The starting design is a nanobody against Arabidopsis ORC2, a subunit of the origin recognition complex. It sits with its CDR3 loop along a target strand, backbone to backbone, while CDR2 rests against a neighbouring helix.

Target sequence: MEDIENIEEDEYGFSRNYFLAKELGGASKRSAHKLSDIHIVDEQELRETASTIEMKHSKEISELMSDYKTMYSKWVFELRCGFGLLMYGFGSKKALVEDFASASLTDYSVVVINGYLPSVNLKQVLLALAELLSELLKCKRKSSGSLSKGQETFPSRSMDDILSFLHGPQSGDKDCFICVVVHNIDGPALRDPESQQTLARLSSCSHIRLVASIDHVNAPLLWDKKMVHKQFNWLWHHVPTFAPYNVEGVFFPLVLAQGSTAQTAKTAAIVLQSLTPNGQNVFKILAEYQLSHPDEDGMPTDDLYSASRERFFVSSQVTLNSHLTEFKDHELVKTKRNSDGQECLNIPLTSDAIRQLLLDLNQ

Starting nanobody: QVQLQESGGGLVQPGGSLRLSCAASGFTFSNYAMYWVRQAPEKGLEWVSTISEGGGVTYYADSVKGRFTVSRDNAKNTLYLQMNSLKPEDAAQYYCARGEPNFYIHNVAPSWMDVRGQGTQVTVSS

Modelled complex:
Amino acid sequence: MEDIENIEEDEYGFSRNYFLAKELGGASKRSAHKLSDIHIVDEQELRETASTIEMKHSKEISELMSDYKTMYSKWVFELRCGFGLLMYGFGSKKALVEDFASASLTDYSVVVINGYLPSVNLKQVLLALAELLSELLKCKRKSSGSLSKGQETFPSRSMDDILSFLHGPQSGDKDCFICVVVHNIDGPALRDPESQQTLARLSSCSHIRLVASIDHVNAPLLWDKKMVHKQFNWLWHHVPTFAPYNVEGVFFPLVLAQGSTAQTAKTAAIVLQSLTPNGQNVFKILAEYQLSHPDEDGMPTDDLYSASRERFFVSSQVTLNSHLTEFKDHELVKTKRNSDGQECLNIPLTSDAIRQLLLDLNQ
Amino acid sequence: QVQLQESGGGLVQPGGSLRLSCAASGFTFSNYAMYWVRQAPEKGLEWVSTISEGGGVTYYADSVKGRFTVSRDNAKNTLYLQMNSLKPEDAAQYYCARGEPNFYIHNVAPSWMDVRGQGTQVTVSS
Repeated sequence: MEDIENIEEDEYGFSRNYFLAKELGGASKRSAHKLSDIHIVDEQELRETASTIEMKHSKEISELMSDYKTMYSKWVFELRCGFGLLMYGFGSKKALVEDFASASLTDYSVVVINGYLPSVNLKQVLLALAELLSELLKCKRKSSGSLSKGQETFPSRSMDDILSFLHGPQSGDKDCFICVVVHNIDGPALRDPESQQTLARLSSCSHIRLVASIDHVNAPLLWDKKMVHKQFNWLWHHVPTFAPYNVEGVFFPLVLAQGSTAQTAKTAAIVLQSLTPNGQNVFKILAEYQLSHPDEDGMPTDDLYSASRERFFVSSQVTLNSHLTEFKDHELVKTKRNSDGQECLNIPLTSDAIRQLLLDLNQ
Repeated sequence: QVQLQESGGGLVQPGGSLRLSCAASGFTFSNYAMYWVRQAPEKGLEWVSTISEGGGVTYYADSVKGRFTVSRDNAKNTLYLQMNSLKPEDAAQYYCARGEPNFYIHNVAPSWMDVRGQGTQVTVSS
């Protein structure tokens, strides 16, 4: 009898040791009451300490990774039984999960979502999954909802319609599924209730299996009891890797927001490189405007929209607002009102830092 | 306008090597996973390899694993496929394809992929 922790029976029982042992360690609880007391220096020490730990114990970490590889066949079996796999533990889990997928899921189609990026678009993912599922099942639609490759009907459908298609009766091969890997299902673009409801509904589709990772201690608060027990059906796997978060740049900006008093153009560049090209180009327009108009309170939001649309970096005000929300969440941009009462956007960096940032982005 | 241009194919003896290139323009290359696919005469497209946006994660079809190496240079907007120990069954027209932003697929039916270039021919003959 394998001793699997029984997470489904107790909403509060999953990984209490995981959260108590280390995810709360390091930072004082008193800093939660005084957010202005959080320092950038602590972030740098954490990064150096993590790197040092990895270097000092590289043989032990390599053995640990080898031990995880022995679990891959069990993880495949769990996916075939209908469970979702949730990976947690200290360190980046991206390489481990991708190694699992490349080594053990070779017989399945695998869709990998980089959930740590702020620009994740779940509708685009659902459209791709619908088309992929139809192809894999060799489904010749007998209903009026015919599925044609890249046809206009899919882009115009609501997310509810696409999810209904994914839930629909399919060919009876129960070993025919698509595995969806979500790096950081707790990522900034996925934390809203609508995104989590969409992921939960996706997880409940008979031909879909989820493998996901989390890094935030409060990630379980994203889910209610129904989502956990009826939809995600998680099996929790503690897989500390002690690997650095070199690729998950989104994780770094969350720490930056708490200790922004000492961060510079270097930190801003890291965040910007994690954004989409259109987001980077919108930011460039604002940066160049601010350098050209040093006496102004920033760029009016309407002017940014017009410039961005003229260059085809955005198609609508909604798209621009999505980029602006991301910039504000990472403290790349602040809102001011000018003397006319117009909303203006300002990059809180010196002109020299902005010039250096633009040089780095142009390379 | 998205453009992908393959090059580097040619005639090689069995056991030989070739290095294919794919020059990308019209989009921010570093935000997309990239694919290599191939098509032999009277056969459909076959998936060969996938590489993540940053180049840190690679996937290979079983038929080429251990012999082919995919890589990318995001500063030069170029995707590469190093093909070693070439076999007659590797002879095909090779194409690169672009993935979607913020997600990628491996081990997928090639009919889903948008093949845009002319491709580059690899011929292996004794």

Numbering runs sequentially along each chain, without an antibody scheme. Binder Asn102, Tyr104 and His106 form backbone hydrogen bonds with target Asn114, Val112 and Val110, respectively. Between them, binder Phe103 and Ile105 lie against largely hydrophobic surface. Every structure and outcome here is computed, and none is measured.

## Trial 1: H106L+N107T

H106L+N107T is expected to help, and it becomes the running best. Binder Leu106 keeps the backbone bond to target Val110 and adds hydrophobic contact with Val112. Binder Thr107 trades the asparagine's hydrogen bonds around target Thr106, Tyr108 and Ser109 for one to the Val110 backbone. The pose also shifts, giving binder Glu53 a salt bridge to target Lys94, so neither mutation can take sole credit.

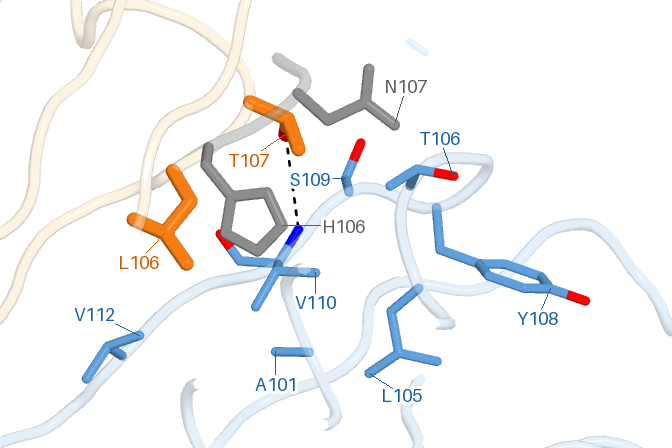
H106L+N107T near target Ser109, Val110 and Val112, with old side chains gray, new ones orange and target residues blue. The close-ups each come from a single predicted structure, whose polar contacts are dashed; the text follows the consensus of the predictions, so the two can differ.

## Trial 2: S111R

S111R is predicted to be harmless but no improvement, and is left behind. Binder Ser111 hydrogen-bonds to target Glu131, whereas arginine forms salt bridges with Glu131, Glu135 and Glu152. It also approaches target Lys138, whose like charge may offset the gain.

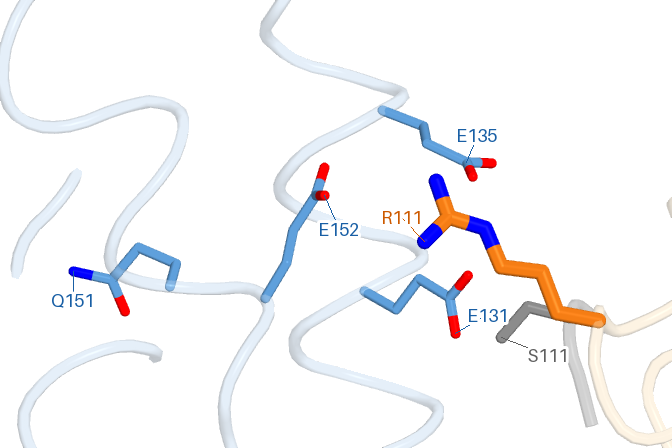
S111R with target Glu131, Glu135 and Glu152.

## Trial 3: N31V

N31V is expected to make little difference, so the running best stands. In CDR1, Asn31 has no lasting contact with ORC2, while valine reaches target Ile270. That added hydrophobic contact apparently counts for little.

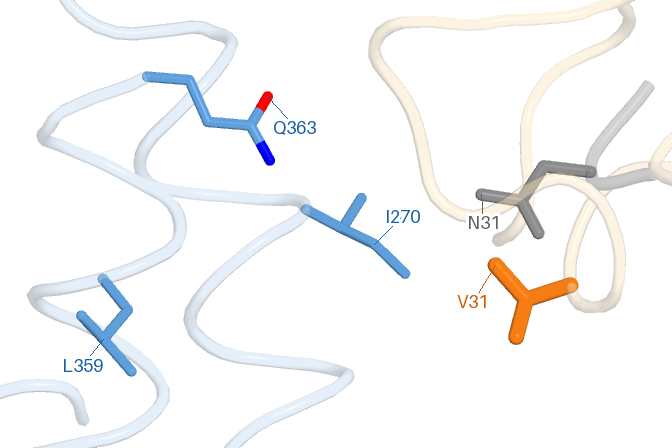
N31V with target Ile270, Leu359 and Gln363.

## Trial 4: Y104W+L106H

Y104W+L106H is predicted to be very harmful and is dropped. Binder Tyr104 and Leu106 both pair with the target strand and touch its Val112, but the mutant cannot be placed reliably on ORC2. Tryptophan may be too bulky here, though its effect cannot be separated from the return of histidine.

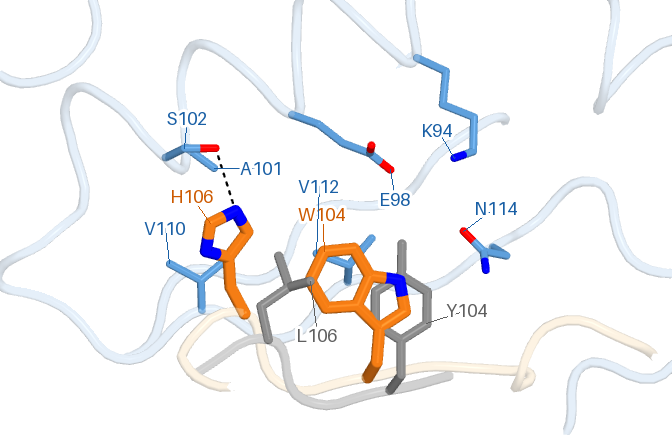
Y104W+L106H with target Glu98, Val110 and Val112.

## Trial 5: F103L+L106H

F103L+L106H is expected to hurt badly, and is also dropped. Binder Phe103 nestles among target Ile113, Gln124, Val125 and Ala128, a space that leucine may fill less well. No dependable pose emerges to check that idea, and L106H, shared with the previous trial, could contribute to both losses.

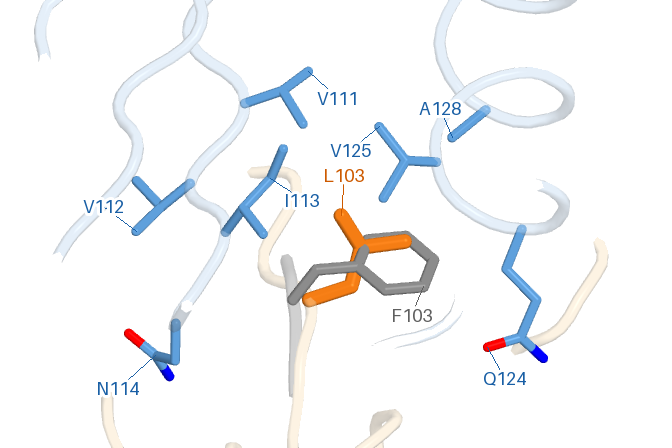
F103L with target Ile113, Gln124, Val125 and Ala128.

## Trial 6: P101Q

The prediction for P101Q is neutral, and proline stays. Either residue at binder position 101 hydrogen-bonds through its backbone to target Asn114. Glutamine additionally touches target Ser274, to no evident benefit.

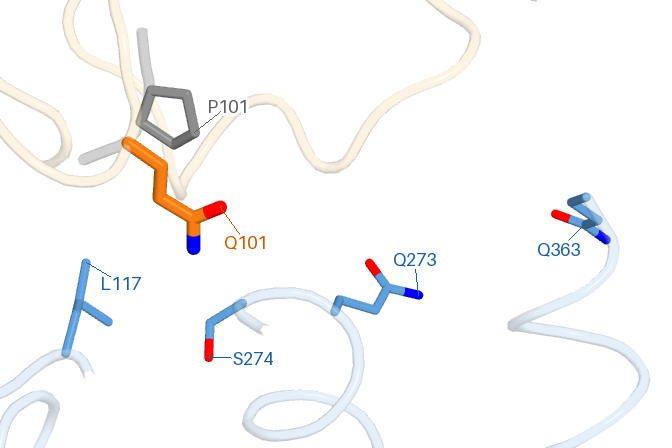
P101Q with target Leu117, Gln273 and Ser274.

## Trial 7: N31L

N31L is predicted to be helpful and joins the running best. Neither asparagine nor leucine holds a steady target contact in this comparison, although binder Ile105 gains one with target Leu132. The contacts do not explain why leucine helps where valine does not.

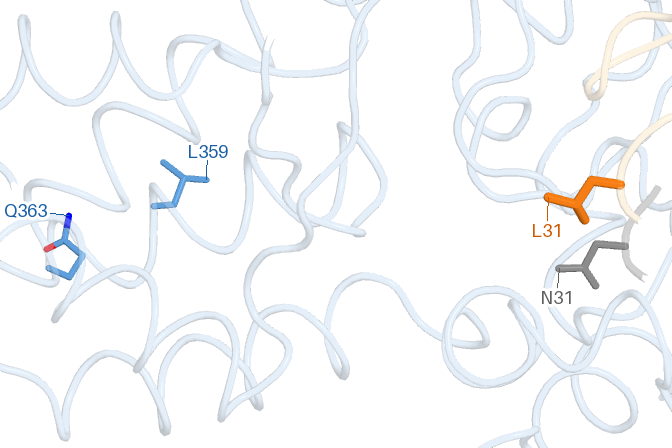
N31L with target Leu359 and Gln363.

## Trial 8: S111E

S111E is expected neither to help nor to hurt, and is not kept. Glutamate gives up the serine's hydrogen bond to target Glu131, puts a like charge beside it and touches target Ser148. Since both charges are tolerated, binder position 111 seems to be a permissive spot.

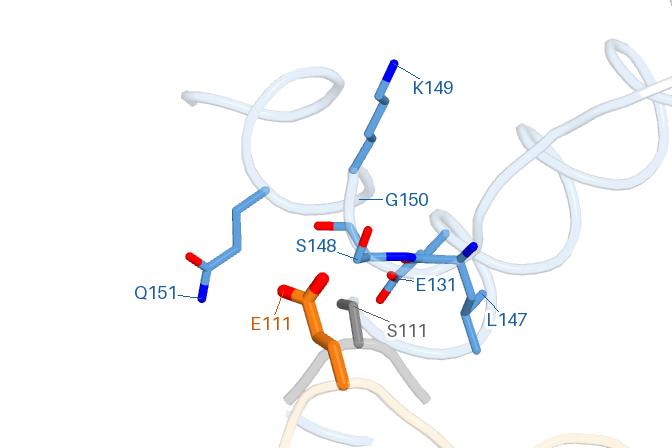
S111E with target Glu131, Ser148 and Lys149.

## Trial 9: T107L

T107L is expected to hurt, so threonine remains. Binder Thr107 rests against target Ser109 and Val110 and hydrogen-bonds to the Val110 backbone. Leucine loses these contacts and touches target Thr106 instead. A small polar side chain probably suits this strand edge better than a larger greasy one.

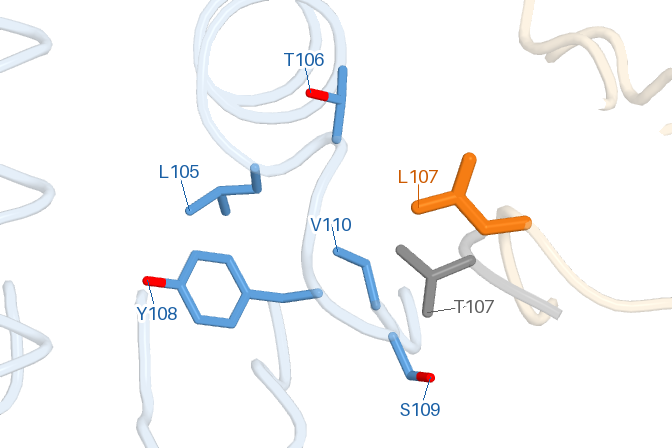
T107L with target Thr106, Ser109 and Val110.

## Trial 10: N102Q

N102Q is predicted to be very harmful and is discarded. Binder Asn102 pairs with the backbone of target Asn114, hydrogen-bonds to that of Ser119 and touches Val120. With glutamine, the nanobody finds no convincing placement. One extra methylene may be more than this spot can accommodate.

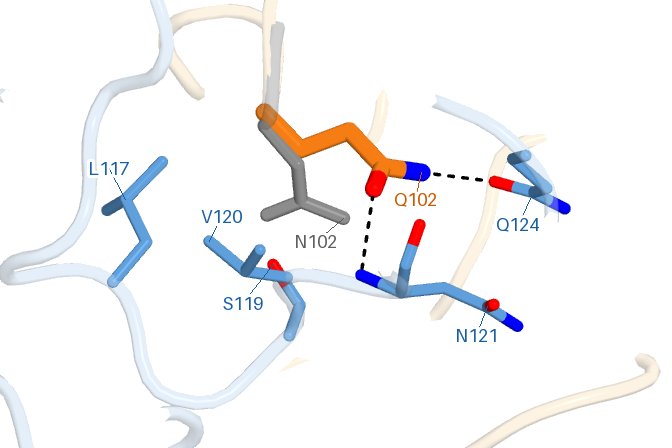
N102Q with target Leu117, Ser119 and Val120.

## Trial 11: N102G

N102G is expected to help greatly and is carried forward. Glycine sheds the contacts with target Ser119 and Val120, keeping only the backbone bond to Asn114. Glycine thus ranks above asparagine, and asparagine above glutamine, which suggests that a side chain gets in the way here. Glycine's flexibility may also let the strands pair with less strain.

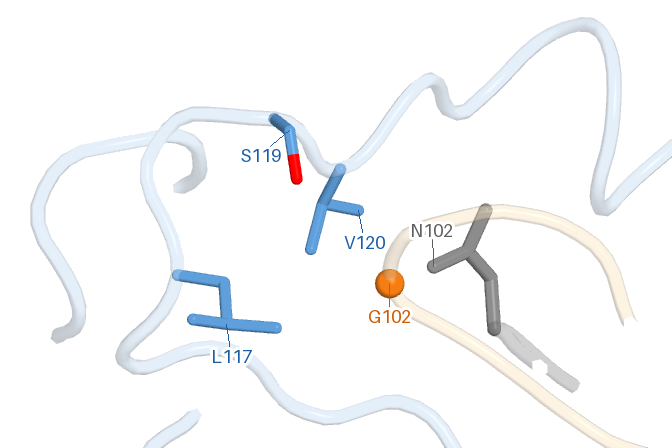
N102G with target Leu117, Ser119 and Val120.

## Trial 12: Y104I+W112K

Y104I+W112K is predicted to be very harmful, leaving the running best unchanged. Binder Ile104 retains the tyrosine's backbone bond and packing with target Val112. Binder Trp112, however, lies against target Ala128 and Glu131, and its lysine replacement finds no stable partner. Binder Thr107 also loses hold of target Val110. This trial alone cannot divide the blame.

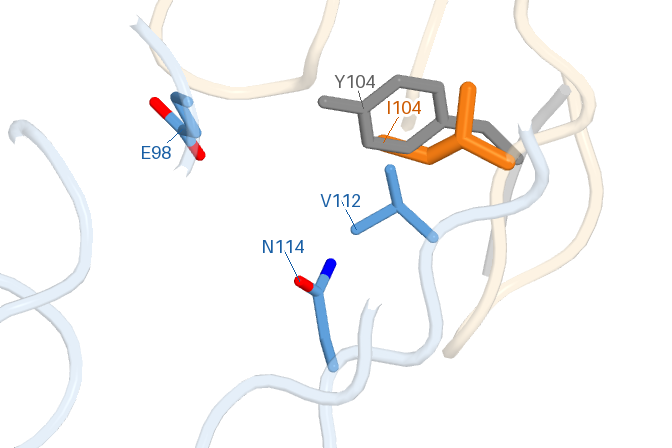
Y104I with target Glu98, Val112 and Asn114.

## Trial 13: W112K

On its own, W112K is expected to hurt, and tryptophan stays. Lysine hydrogen-bonds to target Gln124, but that apparently cannot replace a broad ring lying on the helix at Ala128 and Glu131. Binder Thr107 again lets go of target Val110. The loss is smaller than with the double mutation, suggesting that Y104I does harm too, despite its preserved contacts.

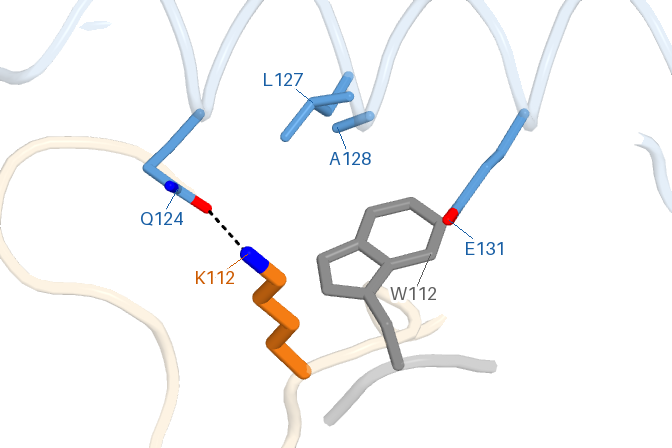
W112K with target Gln124, Ala128 and Glu131.

## Trial 14: L106A

L106A is predicted to be slightly helpful and enters the running best. Alanine gives up the leucine's contact with target Ala101 but keeps the backbone bond and packing with Val110. Meanwhile, binder Tyr59 moves its contact from target Thr106 to Ser102. Strand pairing seems to matter more here than side-chain bulk.

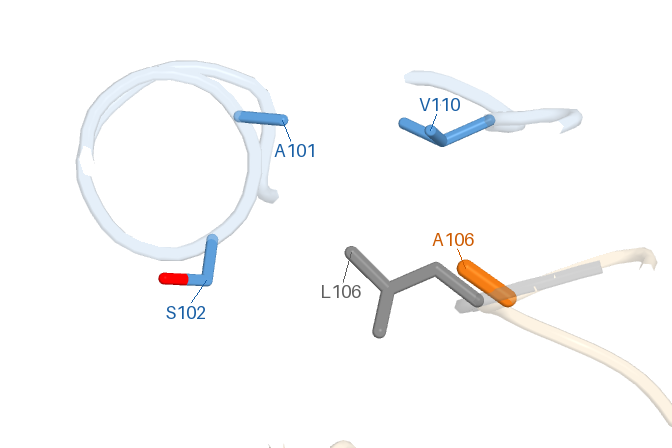
L106A with target Ala101, Ser102 and Val110.

## What ORC2 wants from a binder

The best design overall carries N31L+N102G+H106A+N107T. It ranks far above the start, and its interface is predicted with confidence.

Final nanobody: QVQLQESGGGLVQPGGSLRLSCAASGFTFSLYAMYWVRQAPEKGLEWVSTISEGGGVTYYADSVKGRFTVSRDNAKNTLYLQMNSLKPEDAAQYYCARGEPGFYIATVAPSWMDVRGQGTQVTVSS

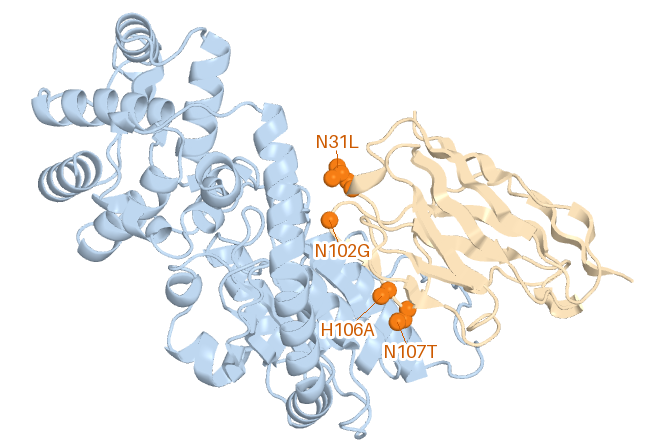
The final complex, with the target pale blue, the binder pale orange and side chains that differ from the start as orange spheres.

The predictions favor a CDR3 whose backbone at positions 102, 104 and 106 pairs with the target strand from Val110 to Asn114. Small binder residues do best at the ends of this stretch: glycine at 102 by a wide margin, alanine narrowly over leucine at 106, and hydrogen-bonding threonine at 107.

Larger binder side chains supply the packing, with Trp112 on the target helix and Ile105 against target Val111 and Leu132. Binder Phe103 and Tyr104 look worth keeping, although they are changed only in double mutations. Leucine is favored at binder position 31 for unclear reasons, though it touches target Phe251 in the final model. Binder positions 101 and 111 tolerate the substitutions tried.

The predictions argue against glutamine at binder position 102, leucine at 107 and lysine at 112. They also give little reason to chase extra contacts for their own sake: added salt bridges at 111 bring no gain, while removing the side chain at 102 brings a large one.